Q: A phenylalanine on a helix of the target, thiamine S protein from Methanomicrobiaceae, lies amid the site this nanobody covers.

The target is: MRIKIKFYARFQEYFGSEIIKEIDNNSTDTLKSIAKSVTEDNPEGQAFIFDDAGNFYDYVILMKNGERIYSDDADEISAEDGDEIRIFPPVSGG

The starting nanobody is: EVQLVESGGGVVQPGGSLRLSCVASRISQVVLVMAWYRQTPGNQRDWLATISLKGSTSYADSVKGRFTVSRDNAKNTVYLQMNSLRPEDTALYYCRDGMQGYWGQGTLVTVSS

Structure prediction before any mutation:
């Protein structure tokens, strides 16, 4: 299966705007495990998304196919072929 | 715009400890995420540790177990406690606002016998 991961704002500095991830069709990967996989080669950037316990920071905003996914649910949602995952930092309240 | 000022650098012997501070000013709100970096001459800045507003943390493998990041939100200040210092920790240390990307001026740490 083929998953598209898009990064926004400061996260693009570390990962670029888009990564295409190809996963075995038999995979049970979750949104959380996919996000960890695509960010693991950049520890600095990964450290702005995940804490050392392996959880998304509370300020990270996730969307799957245009719908908001809360970080607590990301470990329970499986990826599907053609999914688009968007990962945002918070907007500054200025 | 935010202004970041690091302090607490100095000269210590191997095995020693230092505590660095990073004060954020000229900001109407608490900084959401802050990170510490260090730089040696001729090299890029290396990420060391990140701390969120709520105190969740992440560390580079090279410093995990020796360095601790913490914050005092009432003072808009982030700290880096450095223990068991080694000569290779000699560097200019910077804090960075992780959302807006602003850097401080740096504070020098020298570890030598």
């Amino acid at each position: 299966m083929r998953i598209k991961i898009k990064f926004y704002a400061r996260f693009q500095e570390y990962f670029g705007s888009e990564i295409i991830k190809e996963i075995d069709n038999n995979s049970t990967d979750t949104l959380k495990s996919i996000a960890k996989s695509v960010t693991e080669d950049n520890p600095e950037g990964q450290a702005f998304i995940f804490d050392d316990a392996g959880n998304f920071y509370d300020y990270v905003i996730l969307m799957k196919n245009g719908e908001r996914i809360y970080s607590d649910d990301a470990d329970e949602i499986s990826a599907e072929d053609g999914d688009e995952i968007r990962i945002f930092p918070p907007v500054s309240g200025g | 715009e935010v202004q970041l000022v690091e302090s607490g650098g100095g000269v210590v012997q191997p095995g020693g400890s230092l505590r660095l501070s990073c004060v954020a000013s000229r900001i109407s709100q608490v900084v959401l995420v802050m990170a510490w970096y260090r730089q040696t001459p001729g090299n890029q800045r290396d990420w060391l540790a990140t701390i969120s507003l709520k105190g969740s943390t992440s560390y580079a493998d090279s410093v995990k177990g020796r360095f601790t990041v913490s914050r005092d939100n009432a003072k808009n200040t982030v700290y880096l406690q450095m223990n068991s210092l080694r000569p290779e920790d000699t560097a200019l240390y910077y804090c960075r606002d992780g959302m807006q990307g602003y850097w401080g001026q740096g504070t020098l740490v020298t570890v030598s016998s």

How do they meet?

A: The target's Phe48 rests against binder Val33, Ala35 and Thr50, numbering each chain sequentially rather than by an antibody scheme. Every structure here is computed, and each binding outcome is judged from the modelled interface, not measured.

Q: I can only afford edits that improve binding. Does T50R qualify, replacing that CDR2 threonine against target Phe48?

A: It doesn't; predicted binding falls sharply. The mutant has no reliable placement on the target, perhaps because a long, charged arginine cannot fit where threonine sits.

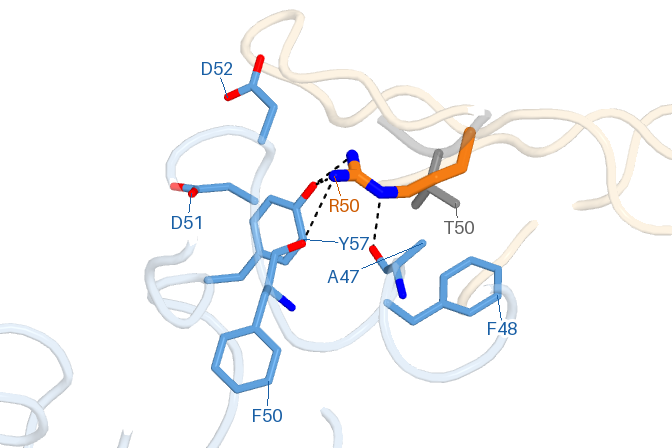
T50R near target Ala47, Phe48 and Tyr57, with the old side chain gray, the new one orange and target residues blue. Here and below, any dashes link polar atoms that lie close in one sampled model; the discussion ignores those that don't recur across predictions.

Q: CDR2's Ser52 touches target Tyr57 and Tyr59. Would S52N be expected to raise or lower binding?

A: Lower it, most likely. No convincing complex emerges, and asparagine may be too bulky beside those rings.

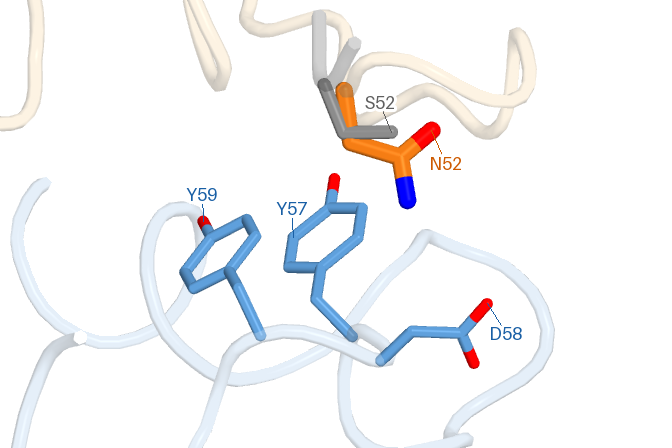
S52N beside target Tyr57, Asp58 and Tyr59.

Q: Ser28 in CDR1 makes no lasting target contact. Is the S28Y mutant a stronger or weaker binder?

A: Neither; it is predicted to bind equivalently. Hydrogen bonds appear elsewhere, from CDR3 to target Arg10 and Ser92, without evident benefit. The starting design remains the running best.

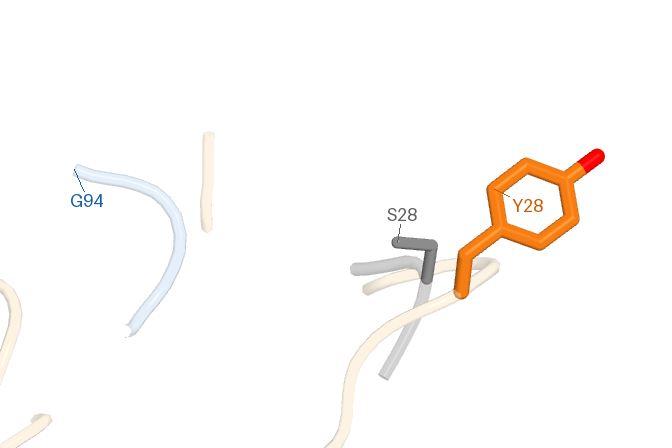
S28Y with target Gly94.

Q: CDR3's Met99 lies against target Tyr59, Pro89 and Pro90. With M99I, would the binder hold on more firmly?

A: Yes, more firmly in the prediction, so M99I is carried forward. Isoleucine keeps only the contact with target Tyr59. Binder Leu32 leaves target Pro90 and binder Ser52 leaves target Tyr59, while binder Ser58 gains a backbone hydrogen bond to target Tyr57. A compact, branched side chain may cost less to hold still than flexible methionine.

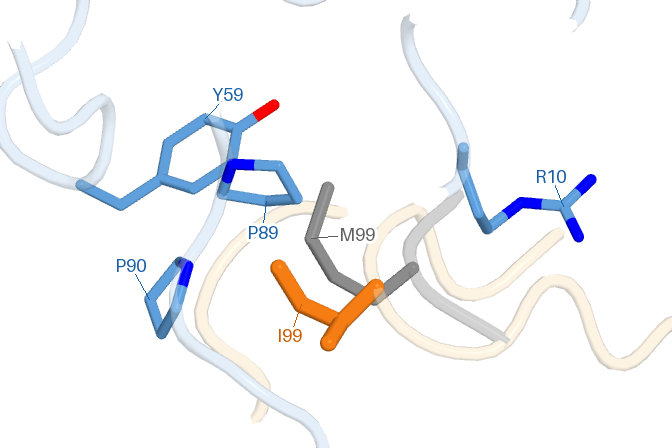
M99I among target Tyr59, Pro89 and Pro90.

Q: Binder Gly101, in CDR3, only grazes target Arg10. Does G101F earn a place in my budget?

A: It doesn't; computed binding goes down. The ring meets target Arg10, Tyr14 and Phe48, but binder Ile99 loses target Tyr59 and binder Ser58 loses its backbone hydrogen bond. Making room for it seems to disturb more useful contacts.

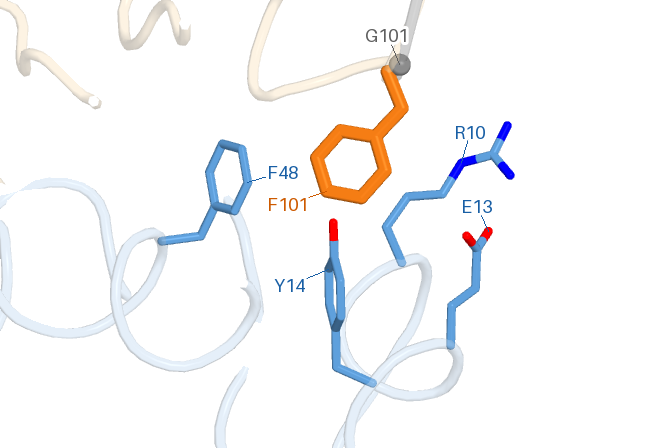
G101F with target Arg10, Tyr14 and Phe48.

Q: CDR2's Ser58 sits against target Ala47 and Asp51, with that backbone bond to target Tyr57. Should S58A raise or lower binding?

A: Raise it, by the prediction, and S58A joins M99I in the running best. Alanine keeps the packing without the hydrogen bond, and binder Leu32 returns to target Pro90. Dropping the hydroxyl may spare the cost of stripping water from a polar group.

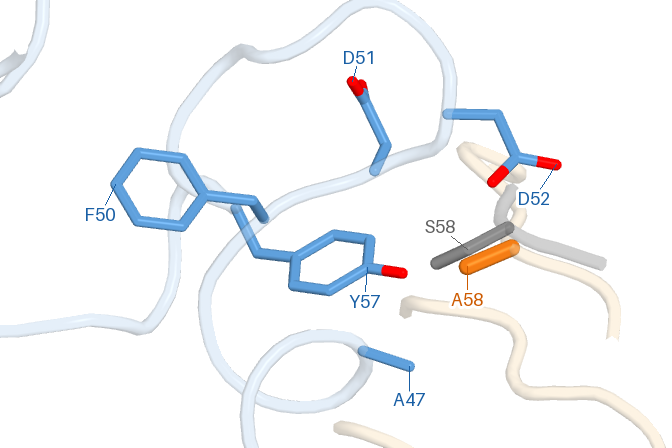
S58A beside target Ala47, Asp51 and Tyr57.

Q: Thr57 in CDR2 hydrogen-bonds to target Asp52, backbone to backbone. Which describes the T57E mutant, stronger or weaker than the running best?

A: Weaker, as modelled. The backbone bond survives, so the contacts don't explain the loss. Added negative charge near target Asp51 and Asp52 is one possible cause.

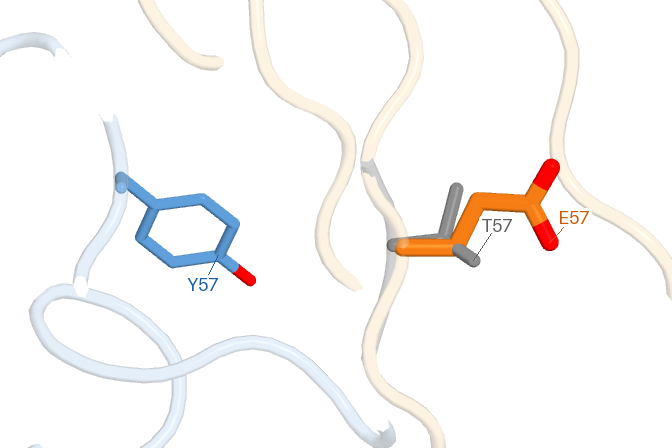
T57E with target Tyr57.

Q: CDR3's Gln100 hydrogen-bonds to the backbone of target Ser92. Would Q100S give a firmer hold?

A: Yes, a firmer hold is predicted, and Q100S is kept alongside M99I and S58A. Serine gives up that bond and just brushes target Arg10, so the contacts offer no clear reason. Perhaps pinning down a flexible glutamine costs more than its bond repays.

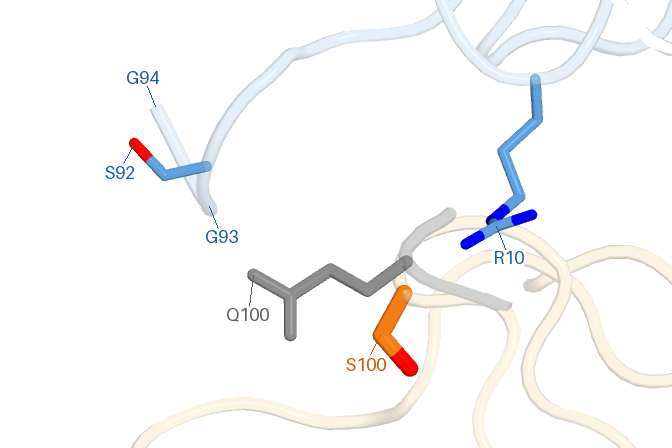
Q100S near target Arg10 and Ser92.

Q: Binder Thr50 now rests on both Ala47 and Phe48 of the target. Does T50S qualify as an improvement?

A: No; predicted binding drops steeply, with no dependable bound arrangement. Serine lacks only threonine's methyl group. Together with the arginine result, this suggests a close fit that needs filling but has little spare room.

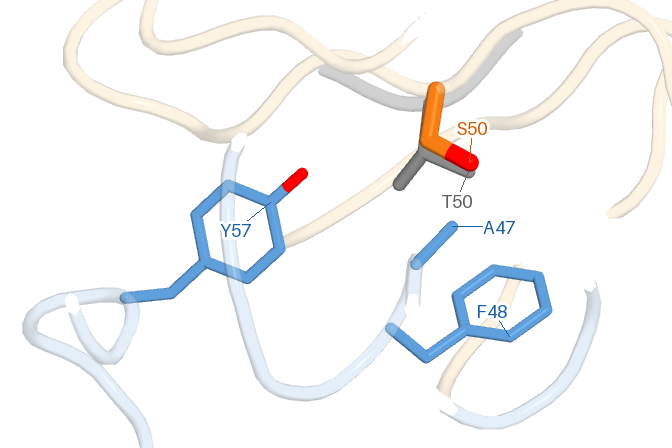
T50S beside target Ala47, Phe48 and Tyr57.

Q: Binder Ser52 now touches just target Tyr57. Which way would S52M be expected to move binding?

A: Down, and by a lot. The mutant cannot be placed with confidence. Methionine often suits aromatic neighbours, so size is a likelier problem than polarity.

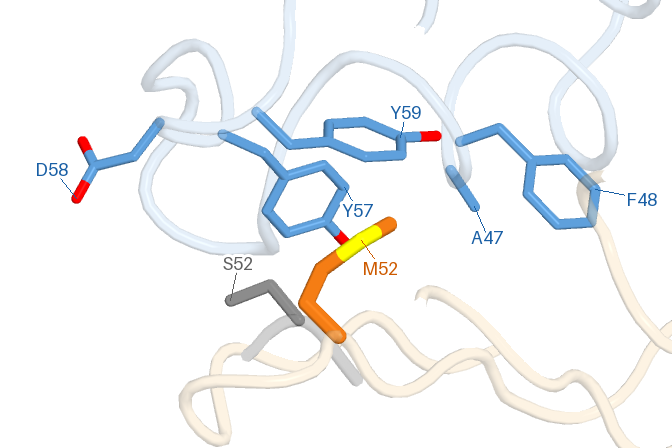
S52M with target Tyr57, Asp58 and Tyr59.

Q: Binder Ser100 makes glancing contact with target Arg10. Is the S100T mutant stronger or weaker?

A: Neither; computed binding is about equal, and serine stays. Threonine touches target Arg10 just as lightly, so its extra methyl probably finds little to do.

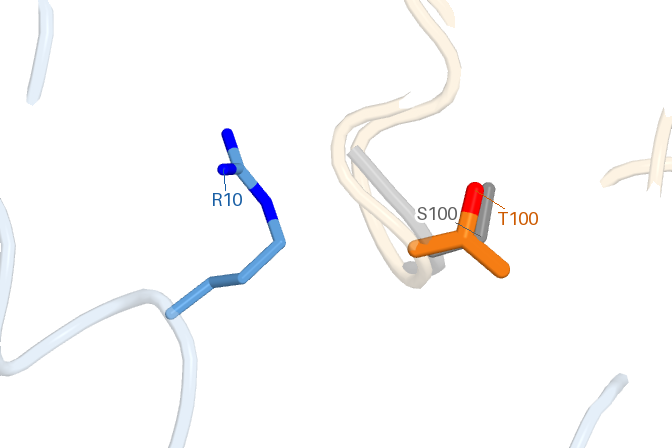
S100T near target Arg10.

Q: Back at binder Gly101, on the fringe of target Arg10, would G101D tighten the grip?

A: No, the predicted grip loosens. Aspartate forms a salt bridge with target Arg10, binder Arg96 gains one with target Glu44, and binder Ile99 reaches target Pro90. Since phenylalanine also adds contacts here yet loses, the loop may depend on glycine's small size or backbone freedom.

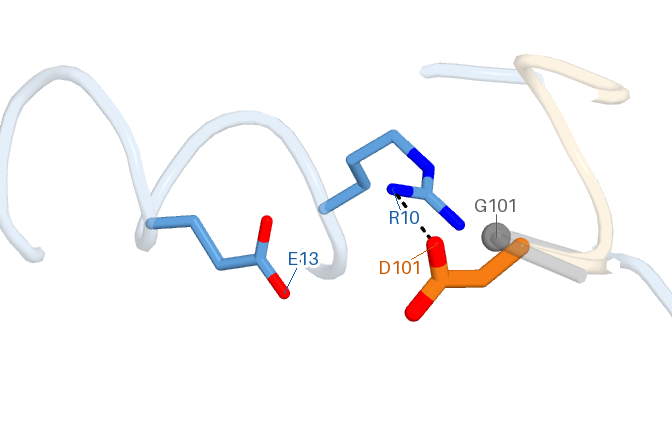
G101D with target Arg10 and Glu13.

Q: Binder Ser52 still lies against target Tyr57. Is S52N worth paying for in the current running best?

A: It isn't; modelled binding falls a long way. Asparagine does touch target Tyr57 here, so no lost contact explains it. Both replacements tried are larger than serine, which points to limited space.

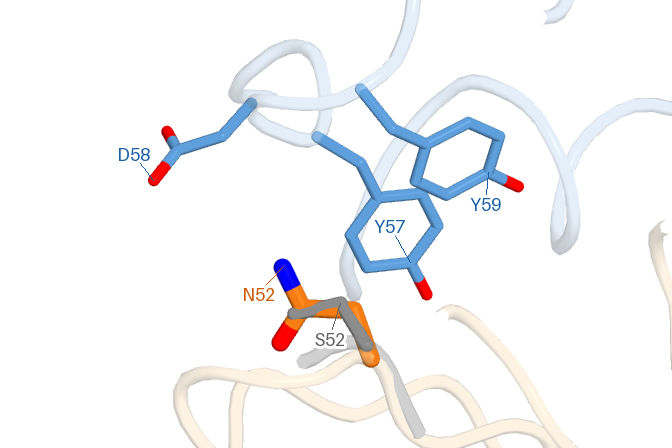
S52N near target Tyr57, Asp58 and Tyr59.

Q: The binder's own Tyr59, in CDR2, hydrogen-bonds through its backbone to target Asp52. Would Y59K raise or lower binding?

A: Neither; binding is expected to stay level, and tyrosine is retained. Lysine makes the same backbone bond, which probably explains why the swap matters little.

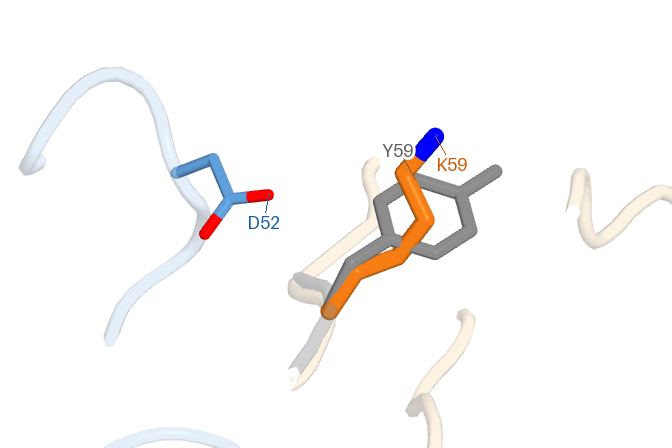
Y59K beside target Asp52.

Q: CDR3's Gly98 lightly touches target Arg10 and Phe48. Does G98R make a stronger binder or a weaker one?

A: A much weaker one, in the prediction. Arginine lies on target Phe48 and hydrogen-bonds to target Tyr14 and the backbone of target Glu44. Binder Ile99 also reaches Phe48, but binder Ala35 and Thr50 both lose that ring, and Thr50 loses target Ala47 too. The new contacts seem to displace the central packing.

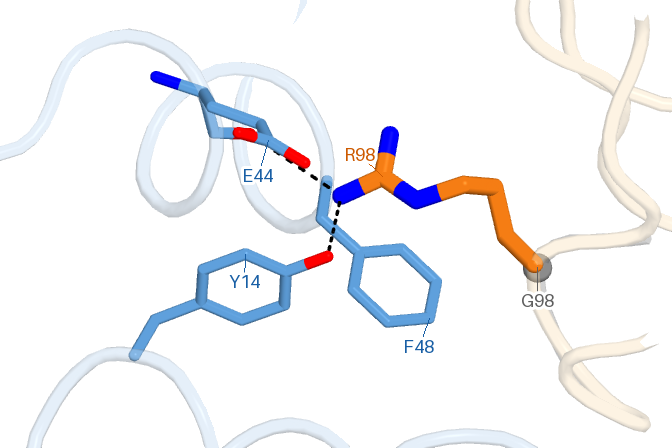
G98R among target Tyr14, Glu44 and Phe48.

Q: CDR3's Arg96 hydrogen-bonds to target Tyr14 but sits near the like-charged target Arg10. With R96D, would the binder hold more firmly?

A: No, far less firmly as computed, and no trustworthy complex forms. Aspartate would remove the repulsion, but it is probably too short to reach target Tyr14 and may be repelled by target Glu13 and Glu44.

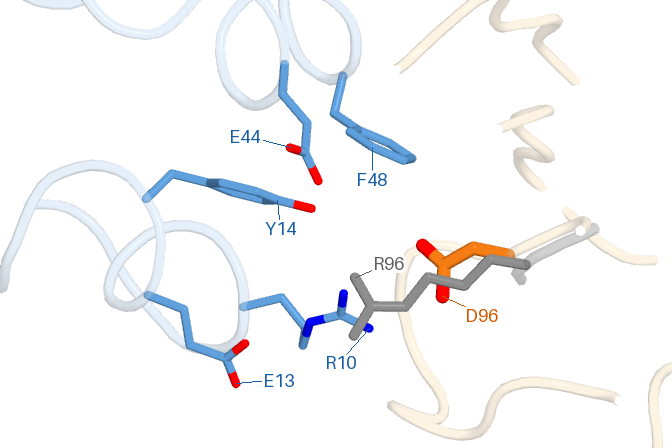
R96D with target Arg10, Glu13, Tyr14 and Glu44.

Q: Gln29 in CDR1 has no consistent contact with the target. Does Q29I make the cut?

A: It doesn't; predicted binding is far lower and the binder's placement becomes uncertain. Contacts don't account for this, though a branched hydrophobic residue might reshape the loop.

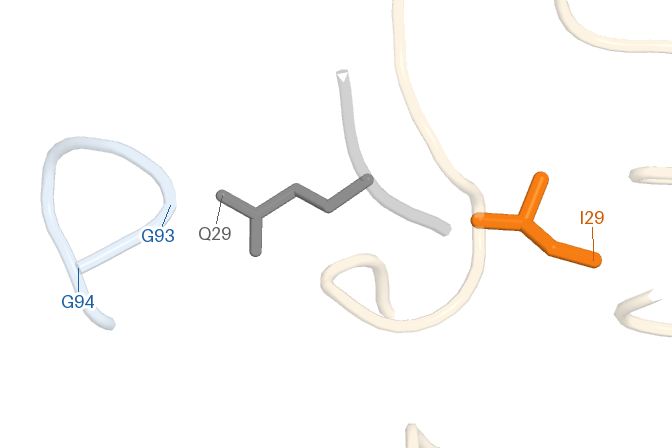
Q29I, laid onto the earlier design's pose, with target Gly93 and Gly94.

Q: Which design comes out best overall?

A: The one carrying S58A, M99I and Q100S. It is predicted to bind far better than the start, with moderate confidence in its modelled interface.

Its sequence is: EVQLVESGGGVVQPGGSLRLSCVASRISQVVLVMAWYRQTPGNQRDWLATISLKGSTAYADSVKGRFTVSRDNAKNTVYLQMNSLRPEDTALYYCRDGISGYWGQGTLVTVSS

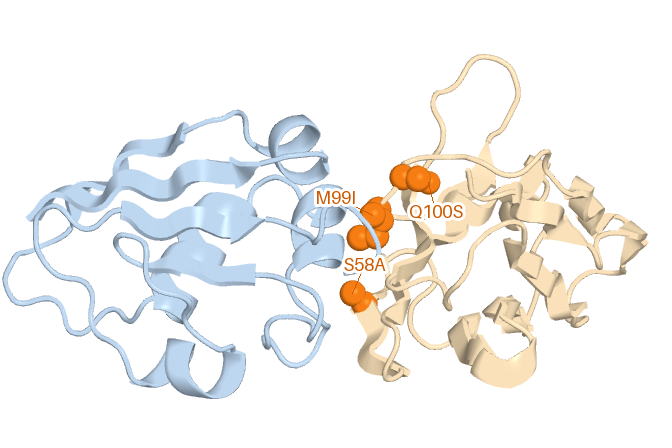
The whole final complex, with the target pale blue, the binder pale orange and the side chains changed by S58A, M99I and Q100S as orange spheres.

Q: So what does this target want from a binder?

A: The predictions favor close packing around target Ala47 and Phe48, supplied by binder Val33, Ala35, Trp47, Thr50 and Ala58. Binder Ser52 and Ser56 meet target Tyr57, while binder Val33 and Ile99 cover target Tyr59. Polar contacts complete the site: target Asp52 pairs with the backbone of binder residues 57 and 59 and with binder Lys64, target Glu44 with binder Tyr37, and target Tyr14 with binder Arg96. Several of these positions go unedited, so their importance is inferred from contacts alone.

Among the binder side chains compared, the predictions prefer threonine at 50, a small serine at 52, alanine at 58, arginine at 96, branched isoleucine at 99, and a short serine or threonine at 100. They disfavor acidic residues at 57 and 96, bulky or charged replacements for the glycines at 98 and 101, and isoleucine at 29, even though that position makes no steady contact. On this surface they favor compact residues that preserve the existing fit over larger ones that add contacts.